# Mutating an antibody Fv against prefoldin subunit beta

The target is prefoldin subunit beta from Methanococcus vannielii: MELPPNVQNQLMQFQQLQQQLQMIMYQKQQFETQLKEMEKAVEEMEKSTSDEVFKMAGGILVKRNKDEVKEELSEKMETMKLRVATFEKQEEKMQKRYAELQENLQKVIGQGH

The starting Fv, with its heavy (H:) and light (L:) chains each numbered sequentially: VH: QVQLQESGPGLVKPSETLSLTCTVSGFSMKYFYWHWVRQAPGKGLEWLGVIDSDGTTNYNTPFTSRLTISVDTSKNQFSLKLSSVTAADTAVYYCARELLYLMQHWGQGTLVTVSS VL: EIVLTQSPDFQSVTPKEKVTITCRASQSVFFNLHWYQQKPDQSPKLLIKHAKTLNSGIPSRFSGSGSGTDFTLTINSLEAEDAATYYCQQISEYSVTFGQGTKLEIK

Predicted starting complex, target first:
């Protein structure tokens, strides 16, 4: 065995961390996309003079009061913003750990025998 | 310190095979990925392919029919062969070492000119 | 195939100015986007790894940002020795791709 067991364990951690980072970044992107869609919906509702909008519910369009739907979207948007912020903090911590682990492995393996 | 050095003929005739060797000093080749990258005069960097120490390769798509990368761990070397060359293959050829998705160590590069 | 498109192709700049270079990927590369500096007749040199992490020995005037498809390299007070060509690079399981390069010259 040419690499010490602790180095082999760190290589495993490195691969796991890369996969975890990609998952978190994908999840954050999904919430950011939904947030942008909600922001656009509110923007279009503010341009409209109608009291009513149609909301998609379970595959059908339901006529709803514009102010009620706007309030519902605002609440969802605030929740999504909090979720995105949580993913950003997780991503930052994990990316710092990834960089530290990679640098250590670059030194240990990169020095050779 | 890791050093990579490209070597081979600087002039190759059209239709012949371009052949280069990268000699690695200071390090075993195990655990690393070994790349070839080229740069035509005045142009950008173009990745050609990669080989690991076990001989497993992956080539950039335009080169799959003409490119062979090989490794000789007993000599601490890996090699490039590019067949059927034309003037378009004139470039500086670099070898590079990758560890954990980073290509931090590069050779100095060697110019290969394809000319009659 | 992942394509990296840099902007601008060329920029003439004055020392002490802030310089911004962008790299757009044709599909998400997550955080796996690296920046290289290449001076004339030299090999490429790694500046920024994983979009944001400054490589060891690189001056702090260099910084990187972005994730997914849109990435930025910033030089916060250009020095004369920063005249060079800059490349973004992605490495995935199946390919390595470089951007076309951005050449910076001193006015």
């Amino acid at each position: 065995m040419e690499l010490p067991p602790n180095v082999q364990n760190q290589l495993m951690q490195f691969q796991q961390l890369q996969q975890q980072l990609q998952m978190i970044m994908y999840q954050k992107q999904q919430f950011e996309t939904q947030l942008k869609e909600m922001e656009k919906a509110v923007e279009e509702m503010e341009k409209s003079t109608s009291d009513e909008v149609f909301k998609m519910a379970g595959g059908i369009l339901v006529k709803r009061n514009k102010d009620e739907v706007k309030e519902e979207l605002s609440e969802k948007m605030e929740t999504m913003k909090l979720r995105v912020a949580t993913f950003e903090k997780q991503e930052e911590k994990m990316q710092k750990r990834y960089a530290e682990l990679q640098e250590n492995l670059q030194k240990v393996i990169g020095q050779g025998h | 310190q890791v050093q990579l050095q490209e070597s081979g003929p600087g002039l190759v005739k059209p239709s012949e095979t371009l052949s280069l060797t990268c000699t690695v000093s200071g390090f075993s080749m195990k655990y690393f990925y070994w790349h070839w990258v080229r740069q035509a005069p005045g142009k950008g960097l173009e990745w050609l392919g990669v080989i690991d120490s076990d001989g497993t390769t992956n080539y950039n798509t335009p080169f799959t029919s003409r490119l062979t990368i090989s490794v000789d761990t007993s000599k601490n070397q890996f090699s490039l062969k590019l067949s059927s060359v034309t003037a378009a293959d004139t470039a500086v050829y670099y070898c590079a070492r990758e560890l954990l998705y980073l290509m931090q160590h590069w050779g100095q590069g060697t110019l290969v000119t394809v000319s009659s | 195939e992942i394509v990296l498109t840099q902007s601008p192709d060329f920029q003439s700049v004055t020392p002490k100015e802030k310089v911004t270079i962008t790299c757009r990927a044709s599909q998400s590369v997550f955080f796996n986007l690296h920046w290289y500096q290449q001076k004339p007749d030299q090999s490429p040199k790694l500046l920024i790894k994983h979009a944001k992490t400054l490589n060891s020995g690189i001056p702090s005037r260099f910084s990187g940002s972005g994730s997914g498809t849109d990435f930025t390299l910033t030089i916060n007070s250009l020095e004369a020795e920063d005249a060079a060509t800059y490349y973004c690079q992605q490495i995935s399981e199946y390919s390595v791709t470089f951007g076309q390069g951005t050449k910076l010259e001193i006015k």

All structures and binding effects here are computed rather than measured, so they may be mistaken.

## Round 1

Problem: H:K30 forms a salt bridge with target E2, and H:Q104 grazes target Q106. What does H:K30S + H:Q104G do?

Solution: Computed binding goes down, and the starting Fv remains the parent sequence. No reliable pose emerges. The lost charge pair or a more flexible CDR-H3 could be responsible.

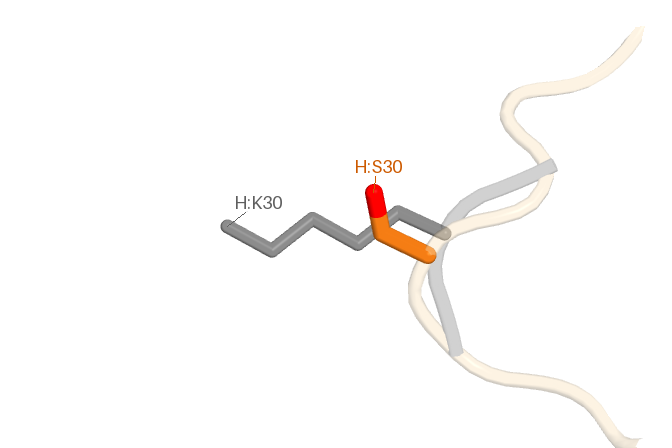
H:K30S, with the old side chain (gray) overlaid on the new (orange); target residues, blue in close-ups, are too distant to appear. Each close-up shows one of several predicted models, with close polar atoms joined by dashes; the discussion ignores those that don't recur across predictions.

## Round 2

Problem: H:R97, in CDR-H3, only just reaches target G110. How does H:R97T fare?

Solution: Predicted affinity is about the same, so arginine stays. Threonine makes no lasting target contact, and the Fv adopts a different pose, which makes the arginine's own contribution hard to judge.

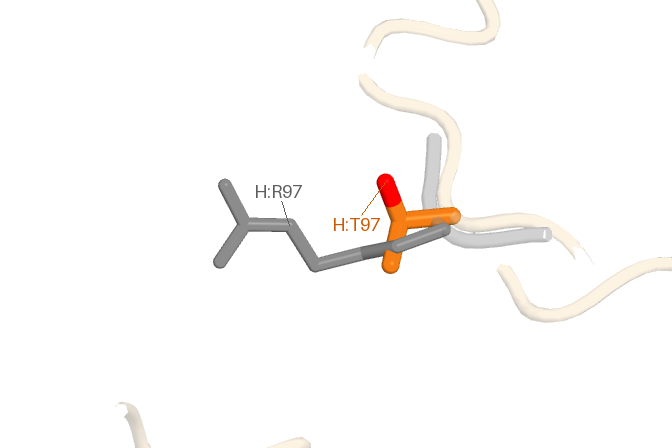
H:R97T, with the old binder overlaid on the new pose and no target residue in range.

## Round 3

Problem: H:D52, in CDR-H2, has no stable target contact, while H:Y101, in CDR-H3, rests against target F14 and Q18. What follows from H:D52N + H:Y101W?

Solution: The variant is predicted to bind better and becomes the parent sequence. Tryptophan still lies against target F14 and hydrogen-bonds to Q18. H:N52 removes a negative charge without engaging the target. This round alone cannot say which mutation helps.

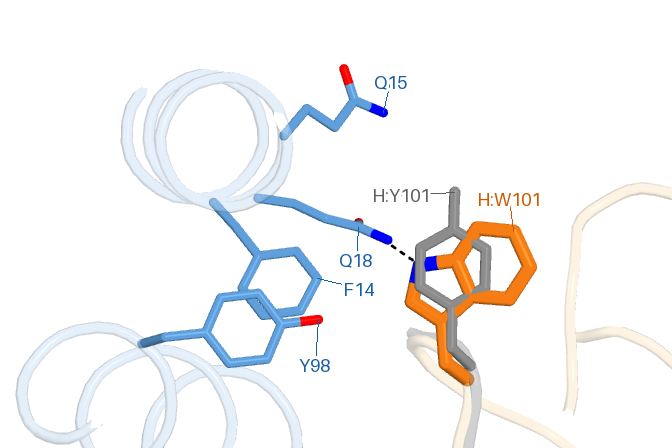
H:Y101W beside target F14, Q15, Q18 and Y98.

## Round 4

Problem: Neither L:N55 in CDR-L2 nor L:E93 in CDR-L3 consistently touches the target. What happens with L:N55M + L:E93G?

Solution: Predicted affinity is far lower, and both mutations are dropped. The complex cannot be modelled with confidence, and direct contacts do not explain the loss. Altered loop conformations are one possibility.

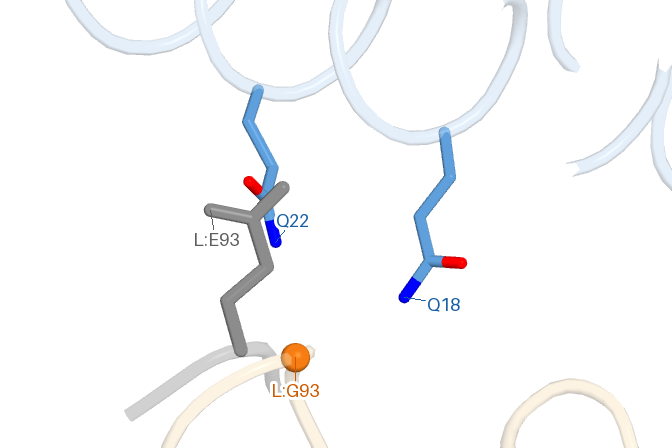
L:E93G near target Q18 and Q22, with the old binder overlaid on the new pose.

## Round 5

Problem: H:L100, in CDR-H3, nestles among target F14, Q102 and L105, and its backbone hydrogen-bonds to Q102. What is the effect of H:L100H?

Solution: Computed binding goes down sharply, so leucine stays. No dependable pose is found. A polar, flat imidazole probably fits poorly against the hydrophobic surface formed by target F14 and L105.

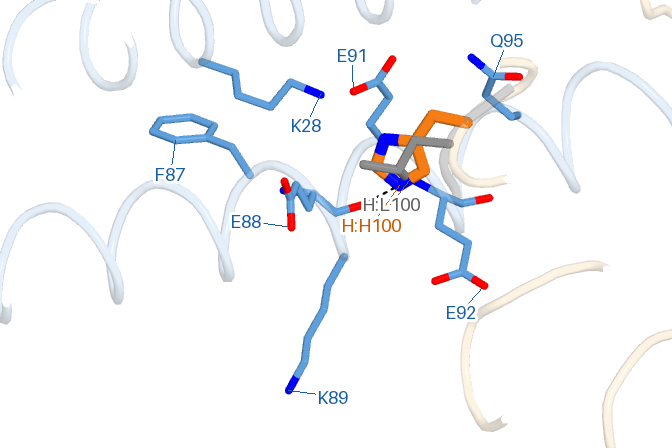
H:L100H, with the old binder overlaid on the new pose, near target residues including K28, F87, E91 and Q95.

## Round 6

Problem: H:S53, in CDR-H2, has no persistent target contact, and L:N32, in CDR-L1, brushes target Q18 and Q22. How does H:S53D + L:N32F compare with the parent sequence?

Solution: It is predicted to bind much worse and is set aside. With its placement uncertain, the effects of the added charge and the bulky ring cannot be separated.

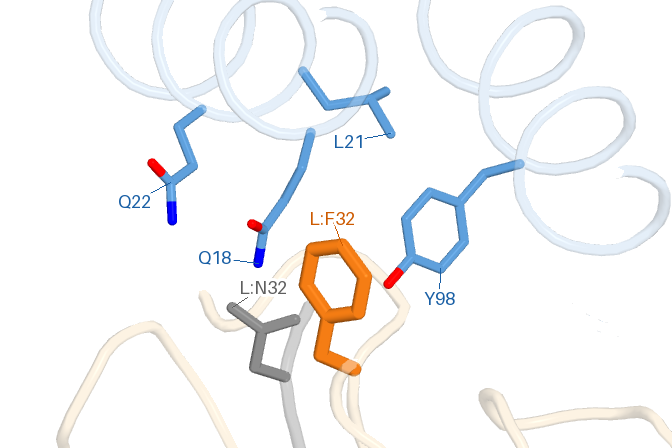
L:N32F with target Q18, L21, Q22 and Y98.

## Round 7

Problem: What does L:N32F do alone, replacing the asparagine that lightly touches target Q18 and Q22?

Solution: Predicted affinity is lower, and the parent sequence stands. The ring packs against target Q18, Q22 and Y98, but H:F27 loses target G110 and Q111, and H:Y31 loses target E2. Accommodating the ring in this version of the loop may shift the Fv at the expense of CDR-H1.

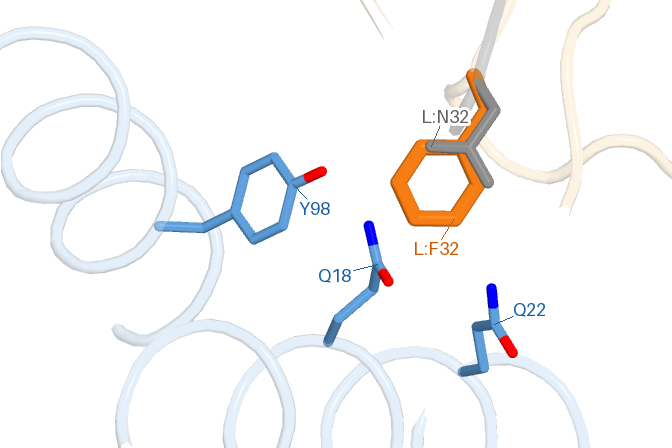
L:N32F with target Q18, Q22 and Y98.

## Round 8

Problem: L:F31, in CDR-L1, lies against target L21, M25 and Y98. What comes of L:F31T?

Solution: The mutant is predicted to bind far worse, and phenylalanine is retained. The model settles on no clear pose. Small, polar threonine probably cannot cover this hydrophobic patch on the target's helices as the ring does.

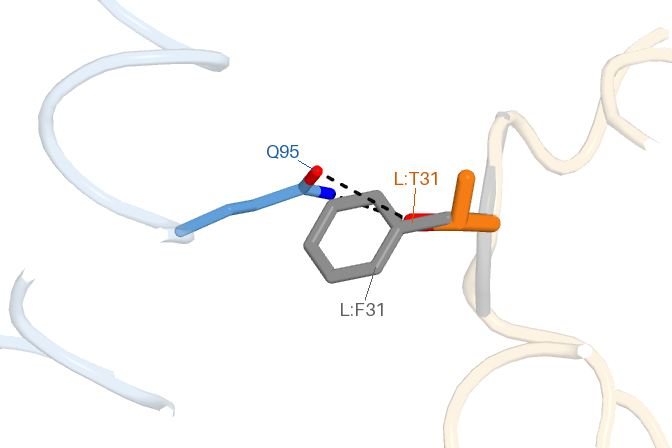
L:F31T near target Q95, with the old binder overlaid on the new pose.

## Round 9

Problem: L:V29 makes no regular target contact, while L:N32 skims target Q18 and Q22. What does L:V29I + L:N32F give?

Solution: Computed binding goes down, and neither mutation is kept. The pose is uncertain. Since L:N32F alone fares similarly, a slightly larger side chain at L:29 does not appear to help the loop accommodate the ring.

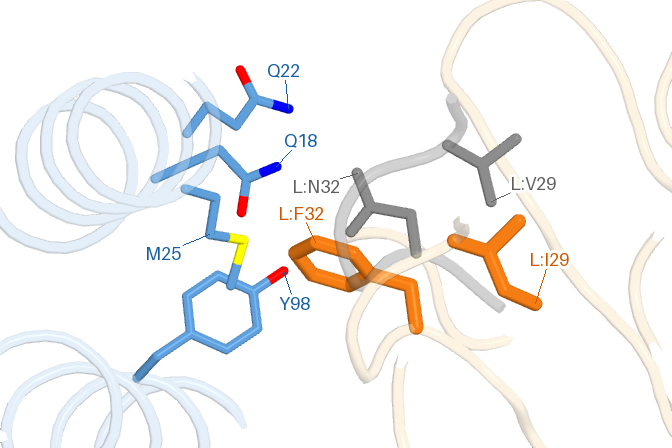
L:V29I + L:N32F with target Q18, Q22, M25 and Y98.

## Round 10

Problem: L:F30, in CDR-L1, leans on target Q22 and M25. How does the Fv respond to L:F30G?

Solution: Predicted affinity is much lower, leaving the parent sequence unchanged. No convincing pose results. Glycine removes the side chain and frees the backbone, and with asparagine at L:32 there is probably nothing to replace the lost packing.

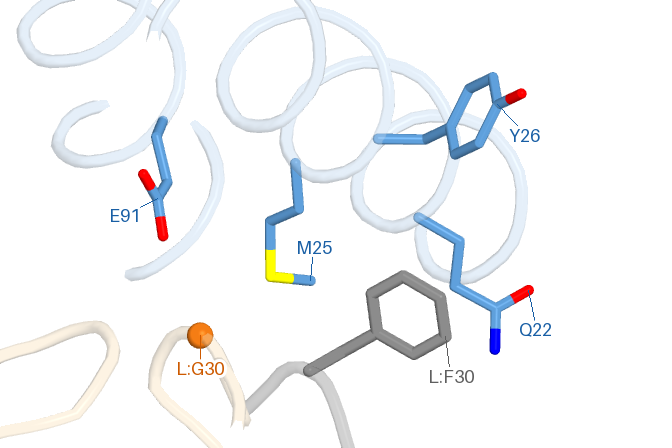
L:F30G with target Q22, M25, Y26 and E91.

## Round 11

Problem: H:W101 sits against target F14 and hydrogen-bonds to Q18. What does the reversion H:W101Y do?

Solution: Computed binding goes up slightly, making this the parent sequence. Tyrosine packs against target F14 and Q18, while H:Y31 loses its packing with target E2, so the contacts offer no clear reason for the gain. Only H:D52N now differs from the start, which points to it as the useful mutation of round 3, perhaps acting through charge or loop shape.

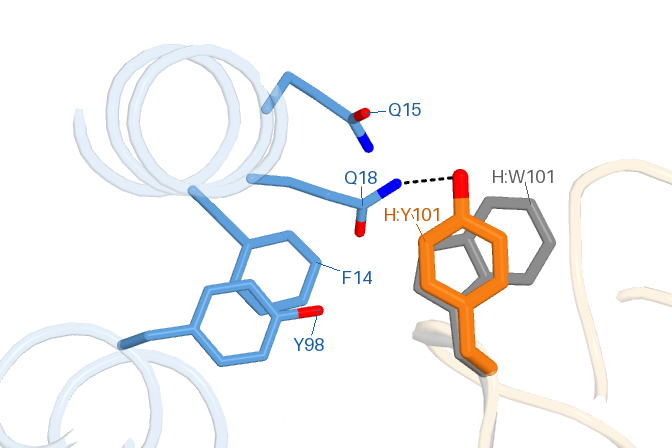
H:W101Y beside target F14, Q15, Q18 and Y98.

## Round 12

Problem: L:F30 rests on target Q22 and M25, and L:N32 now grazes target Q22 and Y98. What is the result of L:F30G + L:N32F?

Solution: The pair is predicted to bind better and is carried forward. L:F32 packs against target Q18, L21, M25 and Y98, while L:G30 hardly reaches M25 and L:F31 lets go of it. H:Y31 gains a hydrogen bond to target E2, and H:L102 gains contact with target Q106.

Each mutation alone lowers predicted affinity in the earlier H:W101 background, so they appear to depend on each other. Glycine may give the loop room to seat the new ring, which in turn replaces the lost packing.

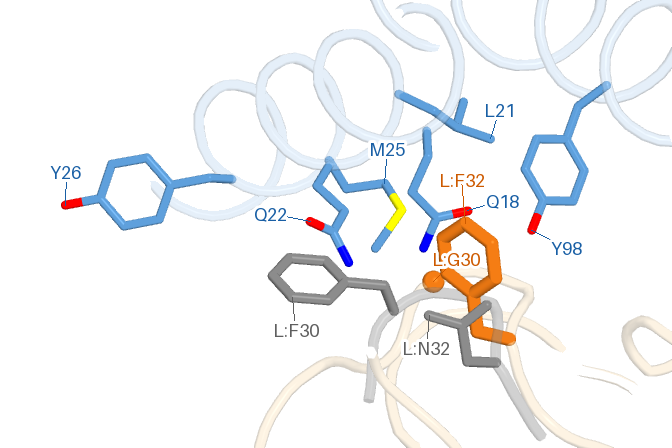
L:F30G + L:N32F with target Q18, L21, Q22, M25, Y26 and Y98.

## Round 13

Problem: H:Y101 contacts target F14 and Q18, whereas L:I91, in CDR-L3, has no stable target partner. What happens with H:Y101Q + L:I91L?

Solution: Computed binding goes down steeply, and the pair is discarded. Glutamine keeps both target neighbours and L:L91 still has none. CDR-H1 gains contacts with target M1, E2 and Q8, but H:F27 loses target G110, Q111 and G112. Either mutation could lie behind this rearrangement.

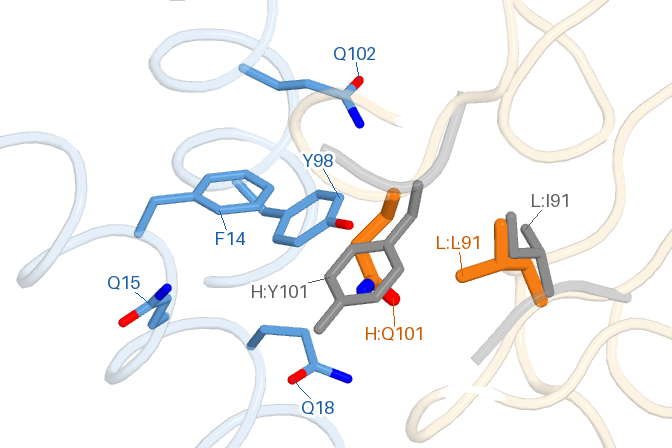
H:Y101Q + L:I91L with target F14, Q15, Q18, Y98 and Q102.

## Round 14

Problem: What does H:Y101G do, removing the ring that meets target F14 and Q18?

Solution: Predicted affinity is essentially unchanged, and the parent sequence keeps tyrosine. Glycine makes no lasting contact. H:F27 and H:S28 pick up target M1, possibly offsetting other CDR-H1 contacts lost at target E2, L3 and Q111. The ring seems dispensable, so its absence alone is unlikely to explain round 13.

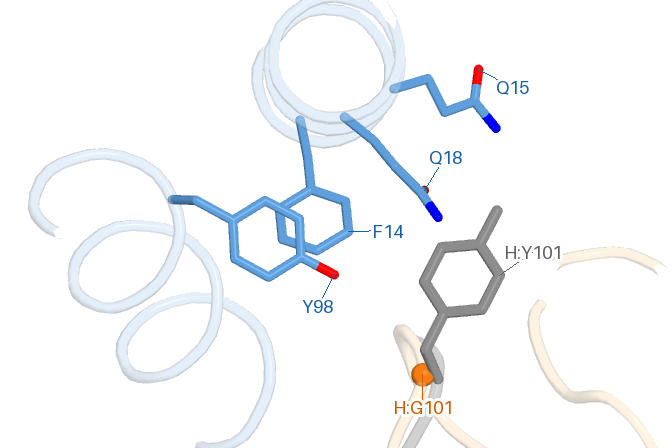
H:Y101G beside target F14, Q15, Q18 and Y98.

## Round 15

Problem: L:F32 covers target Q18, L21, M25 and Y98, while L:S92, in CDR-L3, has no consistent contact. How does L:F32N + L:S92T fare?

Solution: It is predicted to bind far worse and is not adopted. Asparagine only skims target Q18, Q95 and Y98, and threonine adds no contact. As in round 10, neither L:30 nor L:32 carries a ring, which is the likely cause, though L:S92T may contribute.

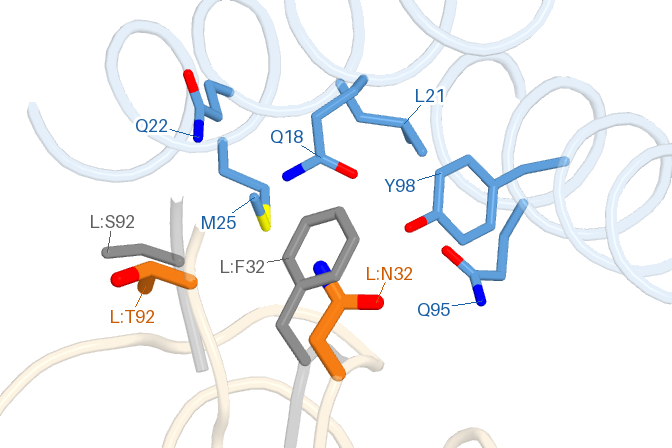
L:F32N + L:S92T with target Q18, L21, Q22, M25, Q95 and Y98.

## Round 16

Problem: H:L99, in CDR-H3, packs against target Q106 and I109 and hydrogen-bonds to Q106 through its backbone. L:S28, in CDR-L1, brushes target Q29. What follows from H:L99S + L:S28T?

Solution: Predicted affinity is far lower, so the parent sequence stays. No trustworthy pose is available. Lost hydrophobic contact with target I109 is a plausible reason, but neither mutation is tested alone.

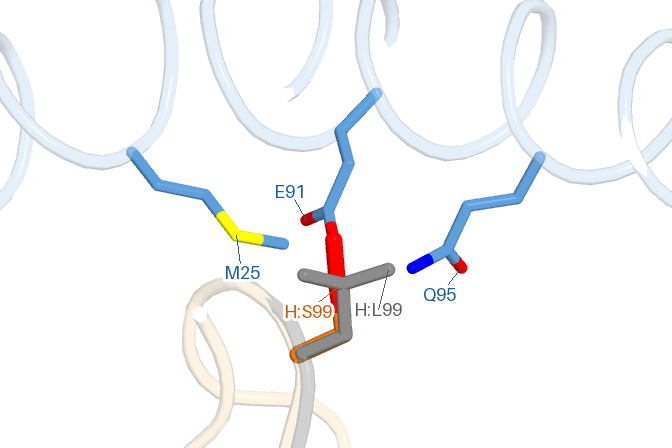
H:L99S near target M25, E91 and Q95, with the old binder overlaid on the new pose.

## Round 17

Problem: L:F32 lies against target Q18, L21, M25 and Y98. What is the effect of L:F32L?

Solution: Computed binding goes down, and phenylalanine remains. Leucine holds target L21 and Y98 but misses Q18 and M25, and heavy-chain hydrogen bonds to target E2 and G110 disappear. The site seems to favor the ring's breadth as well as its hydrophobicity.

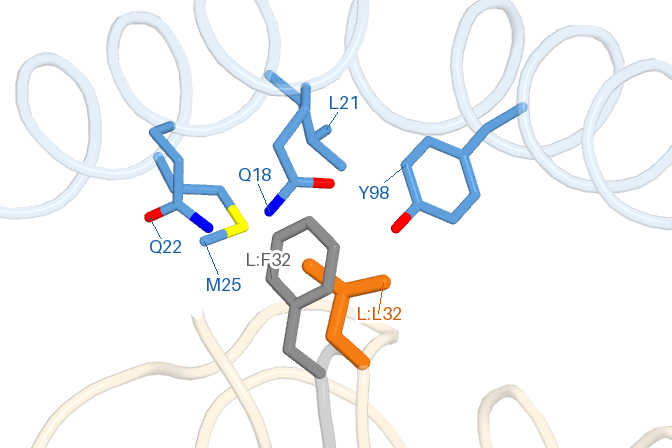
L:F32L with target Q18, L21, Q22, M25 and Y98.

## Round 18

Problem: L:G30 makes only glancing contact with target M25. What does the reversion L:G30F do?

Solution: The variant is predicted to bind worse, so glycine is kept. The restored ring packs against target M25 and Y26, but H:K30 loses its salt bridge to target E2 and H:R97 its hydrogen bond to target G110. As in round 7, three consecutive phenylalanines may gain local packing while displacing the heavy chain.

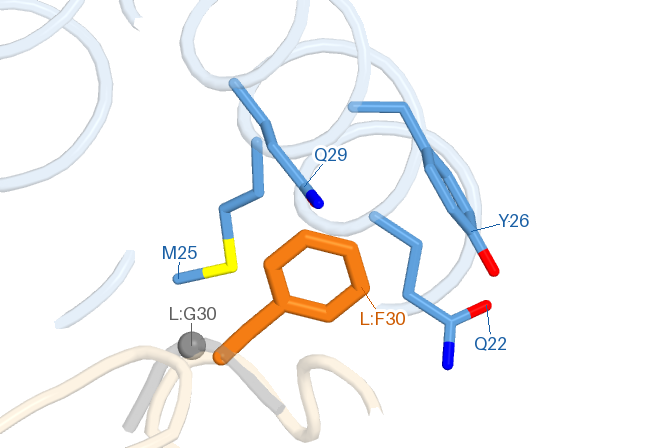
L:G30F with target Q22, M25, Y26 and Q29.

## The final design and what the target favors

The best design comes from round 12 and carries H:D52N + L:F30G + L:N32F: VH: QVQLQESGPGLVKPSETLSLTCTVSGFSMKYFYWHWVRQAPGKGLEWLGVINSDGTTNYNTPFTSRLTISVDTSKNQFSLKLSSVTAADTAVYYCARELLYLMQHWGQGTLVTVSS VL: EIVLTQSPDFQSVTPKEKVTITCRASQSVGFFLHWYQQKPDQSPKLLIKHAKTLNSGIPSRFSGSGSGTDFTLTINSLEAEDAATYYCQQISEYSVTFGQGTKLEIK

It is predicted to bind far better than the start, with moderate confidence in the modelled interface.

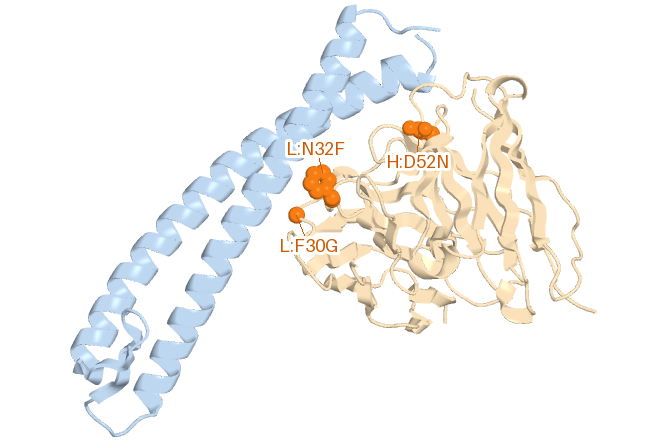
The final complex, with the target pale blue, the binder pale orange and side chains that differ from the start as orange spheres.

The predictions favor two aromatic rings in CDR-L1 against target L21, M25 and Y98. The best arrangement tried is L:F31 and L:F32 beside glycine at L:30. A third ring, a lone ring or leucine at L:32 all fare worse, so these positions are best varied together.

In CDR-H3, they favor hydrophobic H:L100 against target F14 and L105 and, less certainly, H:L99 against target I109, with their backbones hydrogen-bonding to target Q102 and Q106. Polar replacements there look best avoided. H:101 is more permissive, with tyrosine, tryptophan and glycine differing little. At H:52, neutral asparagine is preferred to aspartate despite having no steady contact.

Finally, the best model keeps H:K30 and H:Y31 on target E2, and H:F27, H:F32 and H:R97 along target I109 to G112. The predictions tend to disfavor extra light-chain packing that comes at the cost of these heavy-chain contacts.